# Fitting a helical minibinder to a Bacillus IDEAL domain

The site on the IDEAL domain-containing protein from Bacillus nakamurai posed a problem of mixed chemistry. Nonpolar side chains and a glycine lay among acidic, basic and amide groups, so a binder had to cover a greasy patch while leaving the surrounding polar groups either paired or exposed to water.

Target sequence: MELERSKLLKNQVQIVINLIQDRKRNNEHSFYDTLLNRLYKIYELLKEERLRNENINGAMRAYLDTNLVKSYSDPLVIELDKLEMLLK

Starting minibinder, 91 residues: SEYIEMLEDVMDEIMEAAEEIKNGEKDPQELRFELFRLDGRIDFFKEMVEAAKDLDEIDRKKIIKMLEDFKKEIDELKEKVVEMIEEERNQ

Backbone model:
Amino acid sequence: MELERSKLLKNQVQIVINLIQDRKRNNEHSFYDTLLNRLYKIYELLKEERLRNENINGAMRAYLDTNLVKSYSDPLVIELDKLEMLLK
Amino acid sequence: SEYIEMLEDVMDEIMEAAEEIKNGEKDPQELRFELFRLDGRIDFFKEMVEAAKDLDEIDRKKIIKMLEDFKKEIDELKEKVVEMIEEERNQ
Repeated sequence: MELERSKLLKNQVQIVINLIQDRKRNNEHSFYDTLLNRLYKIYELLKEERLRNENINGAMRAYLDTNLVKSYSDPLVIELDKLEMLLK
Repeated sequence: SEYIEMLEDVMDEIMEAAEEIKNGEKDPQELRFELFRLDGRIDFFKEMVEAAKDLDEIDRKKIIKMLEDFKKEIDELKEKVVEMIEEERNQ
């Protein structure tokens, strides 16, 4: 894995984690727990330089299916889509 | 209600993918990617339902069963798209 891609991935994972944690403080939902569990695993693998095929394919669409989304300009929609594409 | 809407949206997308395959209007590589994303979306849905505290066990099992059936349909569609890709490569 290239060092620059690893840095981009770590940064984007952190952005998404921060957004979810911020929202979770006021609104519990199992989607947040599901996504965080996967993101924590991906982040640990990135730190160990062991990330291989782990992804979040379909996460942005799954988020849109929940009642948590008020608009497509939601920052979490945008940042999830970016991360999903980077991990593709 | 939220879960019913999610199930309907997934079912609608499966039906749309099936129609796109039947009509042959889309690039098979694009169709393959769409099915891959739809499969991943169902996995997130299953995990969310498994962790949901607002569902009783009867409803949880019914929803998981429906999602597993959807994955079987997606697998069948994936096979058709693979055949389309192989046919294009042999021409």

All complexes were modeled, and the binding outcomes are predictions drawn from them, not measurements.

In the starting model, the binder's second helix set Phe44 against target Thr34, Leu35, Arg38, Ile56, Gly58, Ala59 and Ala62. Binder Glu13, Arg41 and Glu47 formed salt bridges with target Arg61, Asp65 and Arg38, respectively. Each mutant was compared with the parent sequence, meaning the best design at that point.

## 1. Met6Leu/Glu13Lys/Arg37Tyr

Met6Leu/Glu13Lys/Arg37Tyr ranked worse than the starting design and was dropped. Binder Met6 had rested against target Asp65, Glu13 had paired with target Arg61, and Arg37 had only grazed target Gly58 and Glu84. The mutant could not be placed reliably. Lysine may have repelled Arg61, although that change was not tested alone.

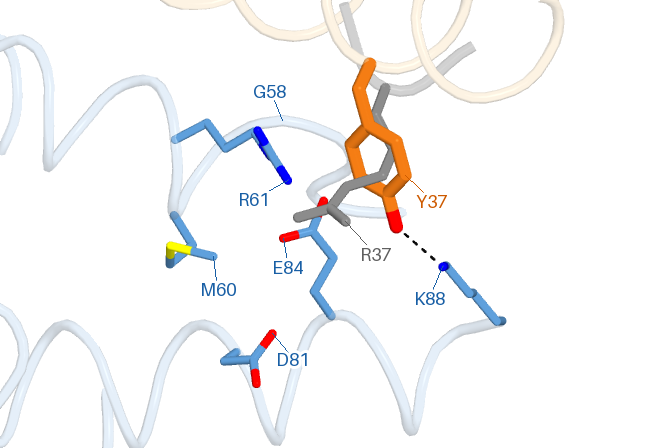
Binder Arg37Tyr, with the old side chain in gray, the new one in orange, and target residues including Gly58, Arg61 and Glu84 in blue. In every panel, a dashed line is a polar contact in that particular model; the discussion ignores those that don't recur across predictions.

## 2. Phe36Tyr/Phe44His

Predicted binding was greatly reduced by Phe36Tyr/Phe44His. Binder Phe36 had lain against target Asn57, while Phe44 had covered the patch around target Ala59 and Ala62. No dependable binding geometry emerged, possibly because burying a polar imidazole on that patch was costly.

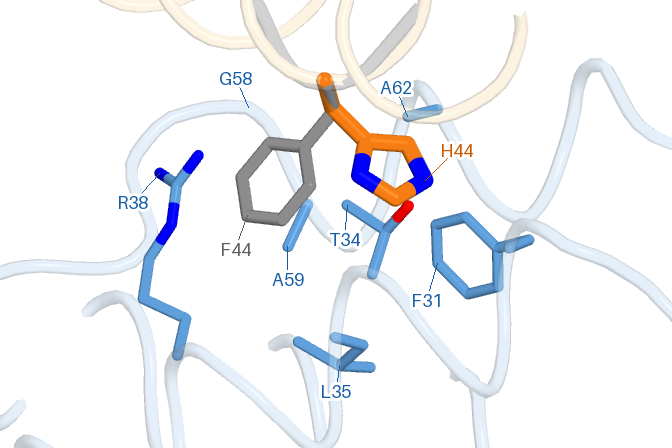
Binder Phe44His, overlaid on the earlier pose, with target Phe31, Arg38, Ala59 and Ala62.

## 3. Glu13Pro/Gly40Ala/Phe44Tyr

The Glu13Pro/Gly40Ala/Phe44Tyr mutant underperformed in silico, and its placement was uncertain. Proline removed the carboxylate that had paired with target Arg61 and could have distorted the first helix. Alanine added a methyl where binder Gly40 had skimmed target Asn57 and Gly58, and tyrosine brought a hydroxyl to the largely nonpolar patch. Any of these might have contributed.

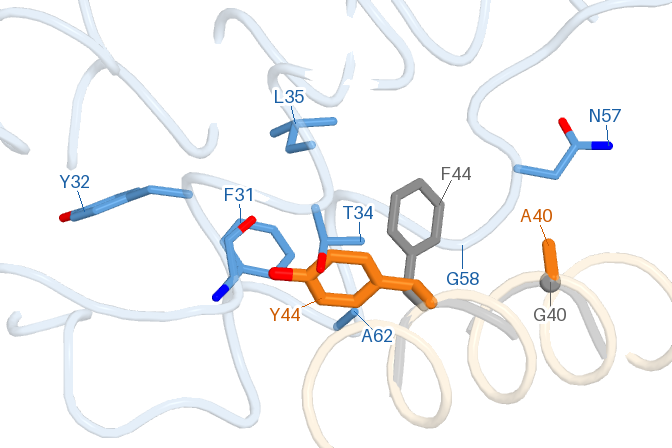
Binder Phe44Tyr and Gly40Ala, overlaid on the earlier pose, with target Phe31, Leu35, Asn57 and Gly58.

## 4. Phe33Trp/Phe44Ile

Phe33Trp/Phe44Ile outperformed the starting design by a wide margin in silico and became the parent sequence. Binder Phe33 had contacted target Lys88, and the larger tryptophan reached both Lys88 and Asn57. Ile44 kept target Arg38, Ala59 and Ala62, gave up Thr34, Leu35, Ile56 and Gly58, and gained Phe31. Binder Glu2 also picked up target Thr66.

A branched aliphatic group may have fitted the patch better than a flat ring, or the indole may have supplied useful extra surface. The two contributions could not be separated.

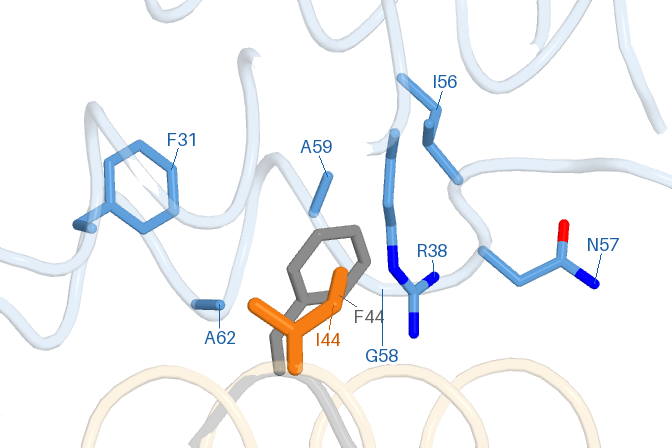
Binder Phe44Ile among target residues including Phe31, Arg38, Ala59 and Ala62.

## 5. Glu13Met/Asp43Glu

With Glu13Met/Asp43Glu, predicted affinity was much lower, and the model found no convincing complex. Methionine could not replace the salt bridge from binder Glu13 to target Arg61. That seemed the likelier cause, since binder Asp43 had only brushed target Arg38 and glutamate preserved its charge.

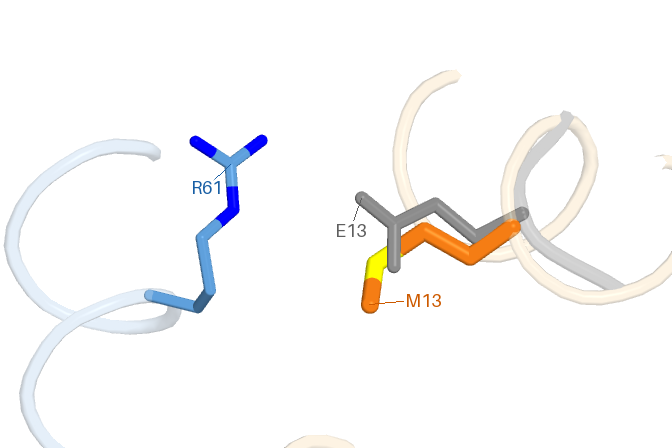
Binder Glu13Met, overlaid on the earlier pose, beside target Arg61.

## 6. Phe36Ile/Ala52Glu

Phe36Ile/Ala52Glu was far less likely to bind, by the model. In the parent sequence, Phe36 made only glancing contact with target Asn57, as did the loop residue Ala52 with target Ser30. The mutant's orientation was unresolved, and these slight contacts did not explain so large a loss.

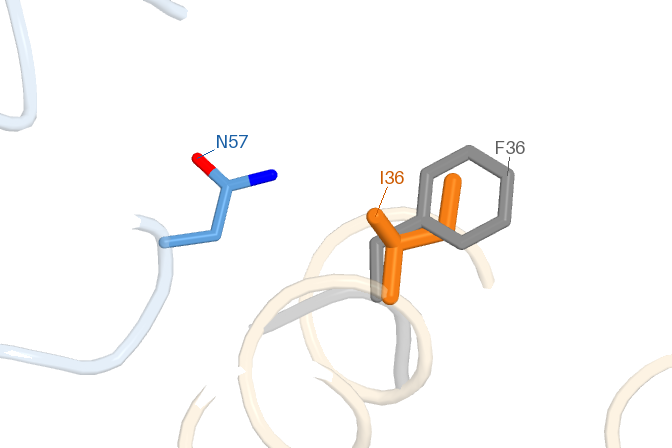
Binder Phe36Ile, overlaid on the earlier pose, beside target Asn57.

## 7. Met6Arg/Arg37Gln/Met48His

Met6Arg/Arg37Gln/Met48His ranked far worse and gave no trustworthy pose. Binder Met48 had nestled against target Phe31, with a backbone hydrogen bond to Ser30. Binder Met6 had met target Asp65, while Arg37 was peripheral. Histidine may have been a poor substitute for a flexible thioether beside the aromatic ring, but the other changes could have mattered too.

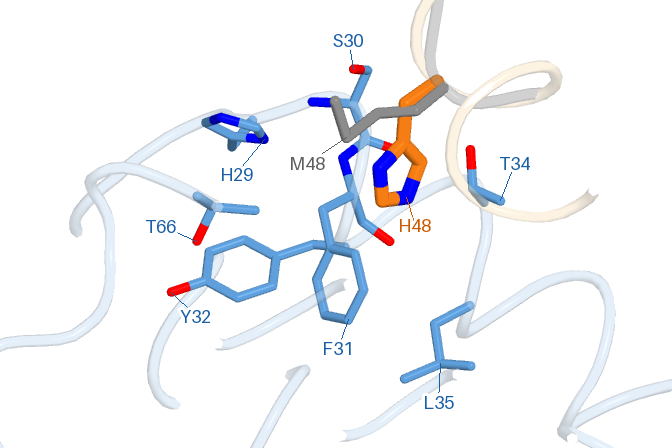
Binder Met48His, overlaid on the earlier pose, with target His29, Ser30 and Phe31.

## 8. Glu2Gln/Arg37Glu/Ile44Ala

Glu2Gln/Arg37Glu/Ile44Ala sharply reduced predicted binding, leaving the new contacts undefined. Alanine probably underfilled the space that binder Ile44 had occupied among target Phe31, Arg38, Ala59 and Ala62. The mutant also neutralized Glu2, which had hydrogen-bonded to target His29 and the Asn67 backbone, and put an acid at position 37, near target Glu84.

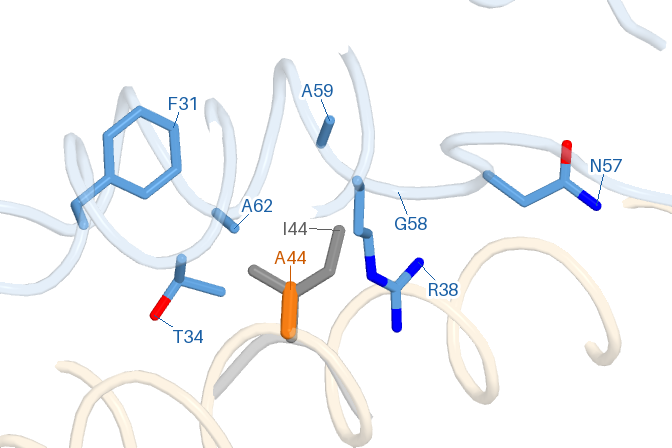
Binder Ile44Ala, overlaid on the earlier pose, with target Phe31, Ala59 and Ala62.

## 9. Asp43Val/Met48Trp

Asp43Val/Met48Trp underperformed heavily in silico. Binder Val43, like the aspartate, scarcely reached target Arg38. Trp48 contacted target His29, Ser30, Phe31 and Thr66 and hydrogen-bonded to Ser30, a broader footprint than methionine's. However, the binder shifted, separating its Met6 from target Asp65 and its Glu47 from target Thr34. The bulky indole may have won local contacts at the expense of overall fit.

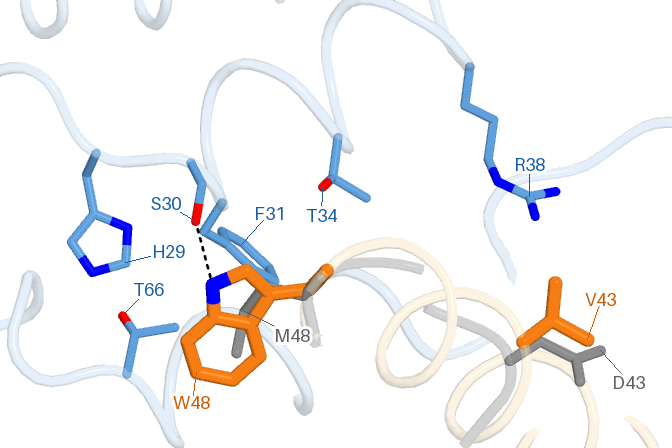
Binder Met48Trp and Asp43Val with target His29, Ser30, Phe31, Arg38 and Thr66.

## 10. Gly40Glu/Asp43Arg/Ala52Asn

For Gly40Glu/Asp43Arg/Ala52Asn, predicted affinity fell steeply, and no reliable complex formed in the model. The original residues had made marginal contacts: Gly40 with target Asn57 and Gly58, Asp43 with target Arg38, and Ala52 with target Ser30. Glutamate may have lacked room at position 40, and the new arginine may have repelled Arg38.

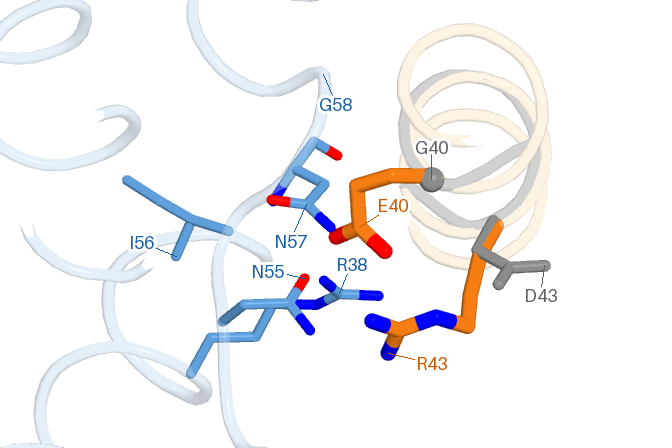
Binder Gly40Glu and Asp43Arg, overlaid on the earlier pose, with target Arg38, Asn57 and Gly58.

## 11. Glu47Lys/Ala51Leu

The model rated Glu47Lys/Ala51Leu much less likely to bind and could not position it with certainty. Binder Glu47 had leaned on target Thr34 and paired with Arg38, whereas binder Ala51 had hardly reached target Ser30. Turning an attractive ion pair into a repulsive one was a plausible explanation, though leucine's part remained unknown.

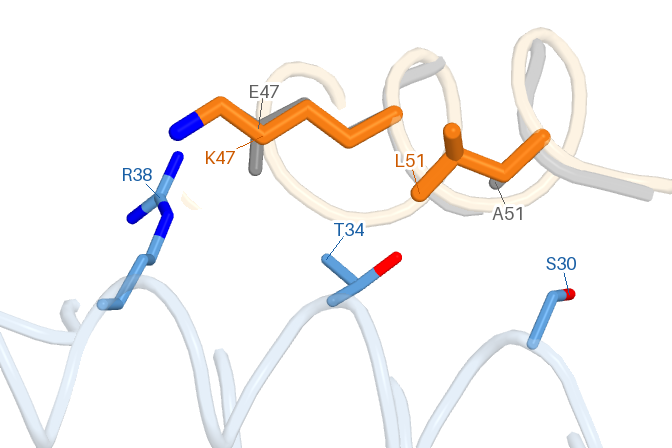
Binder Glu47Lys and Ala51Leu, overlaid on the earlier pose, with target Ser30, Thr34 and Arg38.

## 12. Ile21Val/Glu50Lys

Ile21Val/Glu50Lys ranked far below the parent sequence, with no well-defined pose. Neither binder residue had made steady contact with the target, so the interface offered no explanation. Effects on the binder's own packing or charge balance were possible.

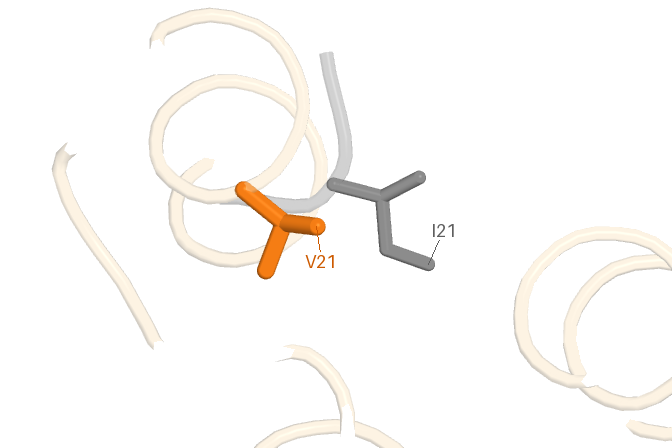
Binder Ile21Val, overlaid on the earlier pose, with no target residue close enough to draw.

## 13. Glu2Tyr/Glu83Lys

Predicted binding was reduced for Glu2Tyr/Glu83Lys. Binder Tyr2 retained a hydrogen bond to target His29 and contacts with Thr66 and Asn67, but lacked glutamate's bond to the Asn67 backbone. Position 83, in the third helix, stayed out of the interface. Binder Phe45 gained target Ala62 and Asp65, Met48 gained a backbone hydrogen bond to target Thr34, and Met6 lost target Asp65. The lost interactions may have outweighed the new ones.

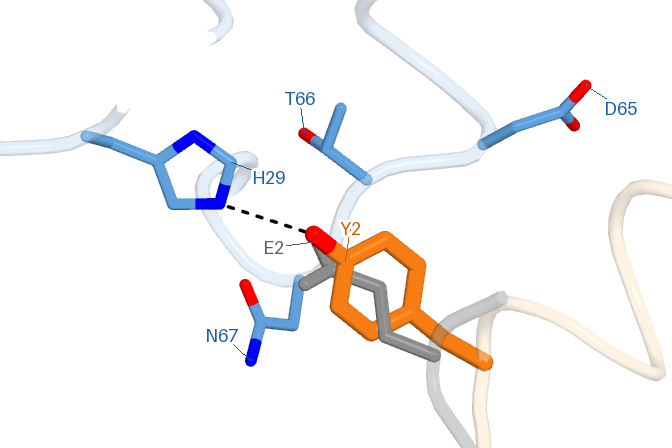
Binder Glu2Tyr with target His29, Asp65, Thr66 and Asn67.

## 14. Glu2Asp/Gly40Tyr

Glu2Asp/Gly40Tyr fell far short of the parent sequence in silico, and its binding mode was unclear. The shorter aspartate may have failed to span target His29 and the Asn67 backbone as Glu2 had. Tyrosine may also have crowded target Asn57 and Gly58, which the binder's glycine had already approached.

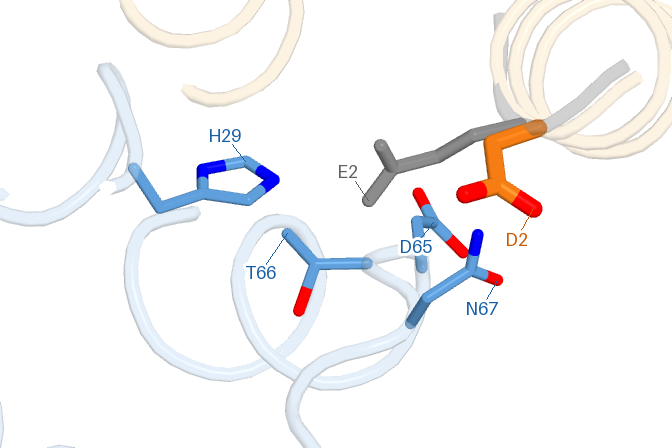
Binder Glu2Asp, overlaid on the earlier pose, with target His29, Thr66 and Asn67.

## 15. Glu13Asp/Ala51Ile

Glu13Asp/Ala51Ile improved predicted binding, and both changes joined Phe33Trp/Phe44Ile in the parent sequence. Binder Asp13 preserved the salt bridge to target Arg61. Where Ala51 had only grazed target Ser30, isoleucine settled against Ser30 and Asp33, plausibly extending the interface.

Binder Phe45 gained target Ala62 and Asp65, and Met48 added a backbone hydrogen bond to target Thr34. Both gains had also appeared in mutant 13, so they did not guarantee improvement. Meanwhile, binder Ile44 lost contact with target Arg38, and Glu47 with target Thr34.

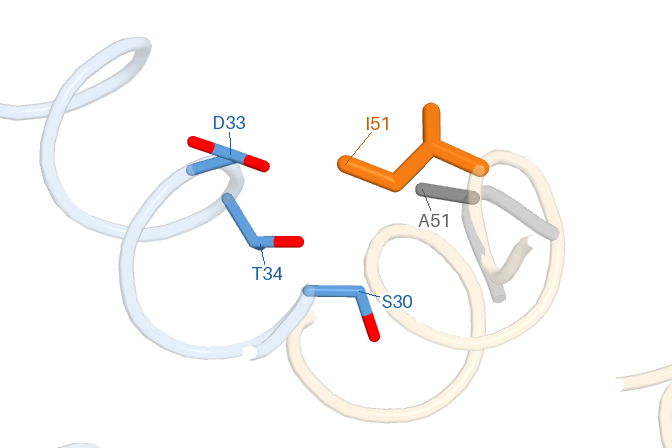
Binder Ala51Ile with target Ser30, Asp33 and Thr34.

## 16. Asp9Asn/Phe36Glu/Ile74Ala

Predicted affinity was higher with Asp9Asn/Phe36Glu/Ile74Ala, and all three changes were kept. Binder Asp9 had sat against the like-charged target Asp65. Asparagine held that contact and added a hydrogen bond, making relief of repulsion the likeliest, though unisolated, explanation. Binder Glu36 merely skirted target Asn57, as phenylalanine had, and position 74 made no steady contact before or after. Binder Arg37 gained target Gly58, while Met6 lost target Asp65.

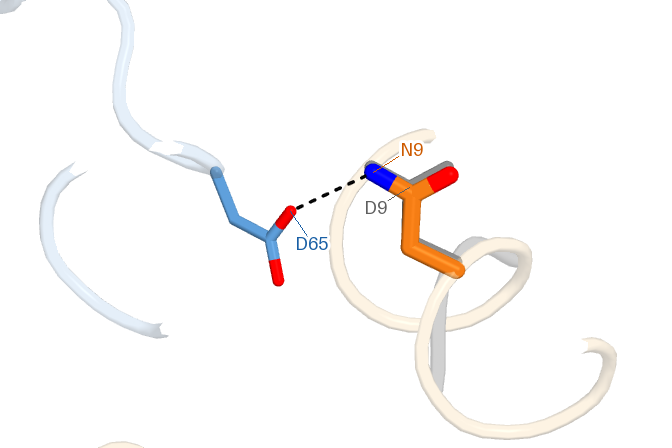
Binder Asp9Asn beside target Asp65.

## The resulting design

Mutant 16 was the best design overall and ranked far better than the start, with a confidently predicted interface. It carried Asp9Asn/Glu13Asp/Phe33Trp/Phe36Glu/Phe44Ile/Ala51Ile/Ile74Ala.

Final sequence: SEYIEMLENVMDDIMEAAEEIKNGEKDPQELRWELERLDGRIDIFKEMVEIAKDLDEIDRKKIIKMLEDFKKEADELKEKVVEMIEEERNQ

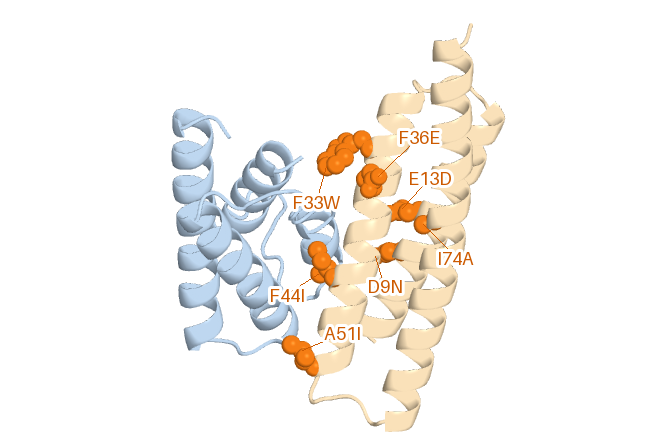
The whole final complex, with the target in pale blue, the binder in pale orange and side chains that differ from the start as orange spheres.

## What the target wanted from a binder

Because every mutant combined changes, these preferences were inferred. The predictions favored a nonpolar face along the binder's second helix. At its center, branched Ile44 met target Phe31 and Ala59, aromatic Phe45 met target Ala62 and Asp65, and flexible Met48 met target Ser30 and Phe31. At its ends, the large Trp33 covered target Asn57, Met85 and Lys88, and Ile51 reached target Ser30 and Asp33.

Around that face, they favored complementary polar groups: Glu2 for target His29 and the Asn67 backbone, Arg41 and neutral Asn9 for target Asp65, and Glu47 for target Arg38. Every improved design also kept an acid at binder position 13, although its bridge to target Arg61 was not among the final model's main contacts.

The predictions disfavored mutants that removed the negative charge at binder positions 13 or 47, replaced Glu2, or gave Gly40 a side chain. The same held for histidine, tyrosine or alanine at 44, and histidine or tryptophan at 48. Close fit and matched charge appeared to matter more than simply touching more of the target.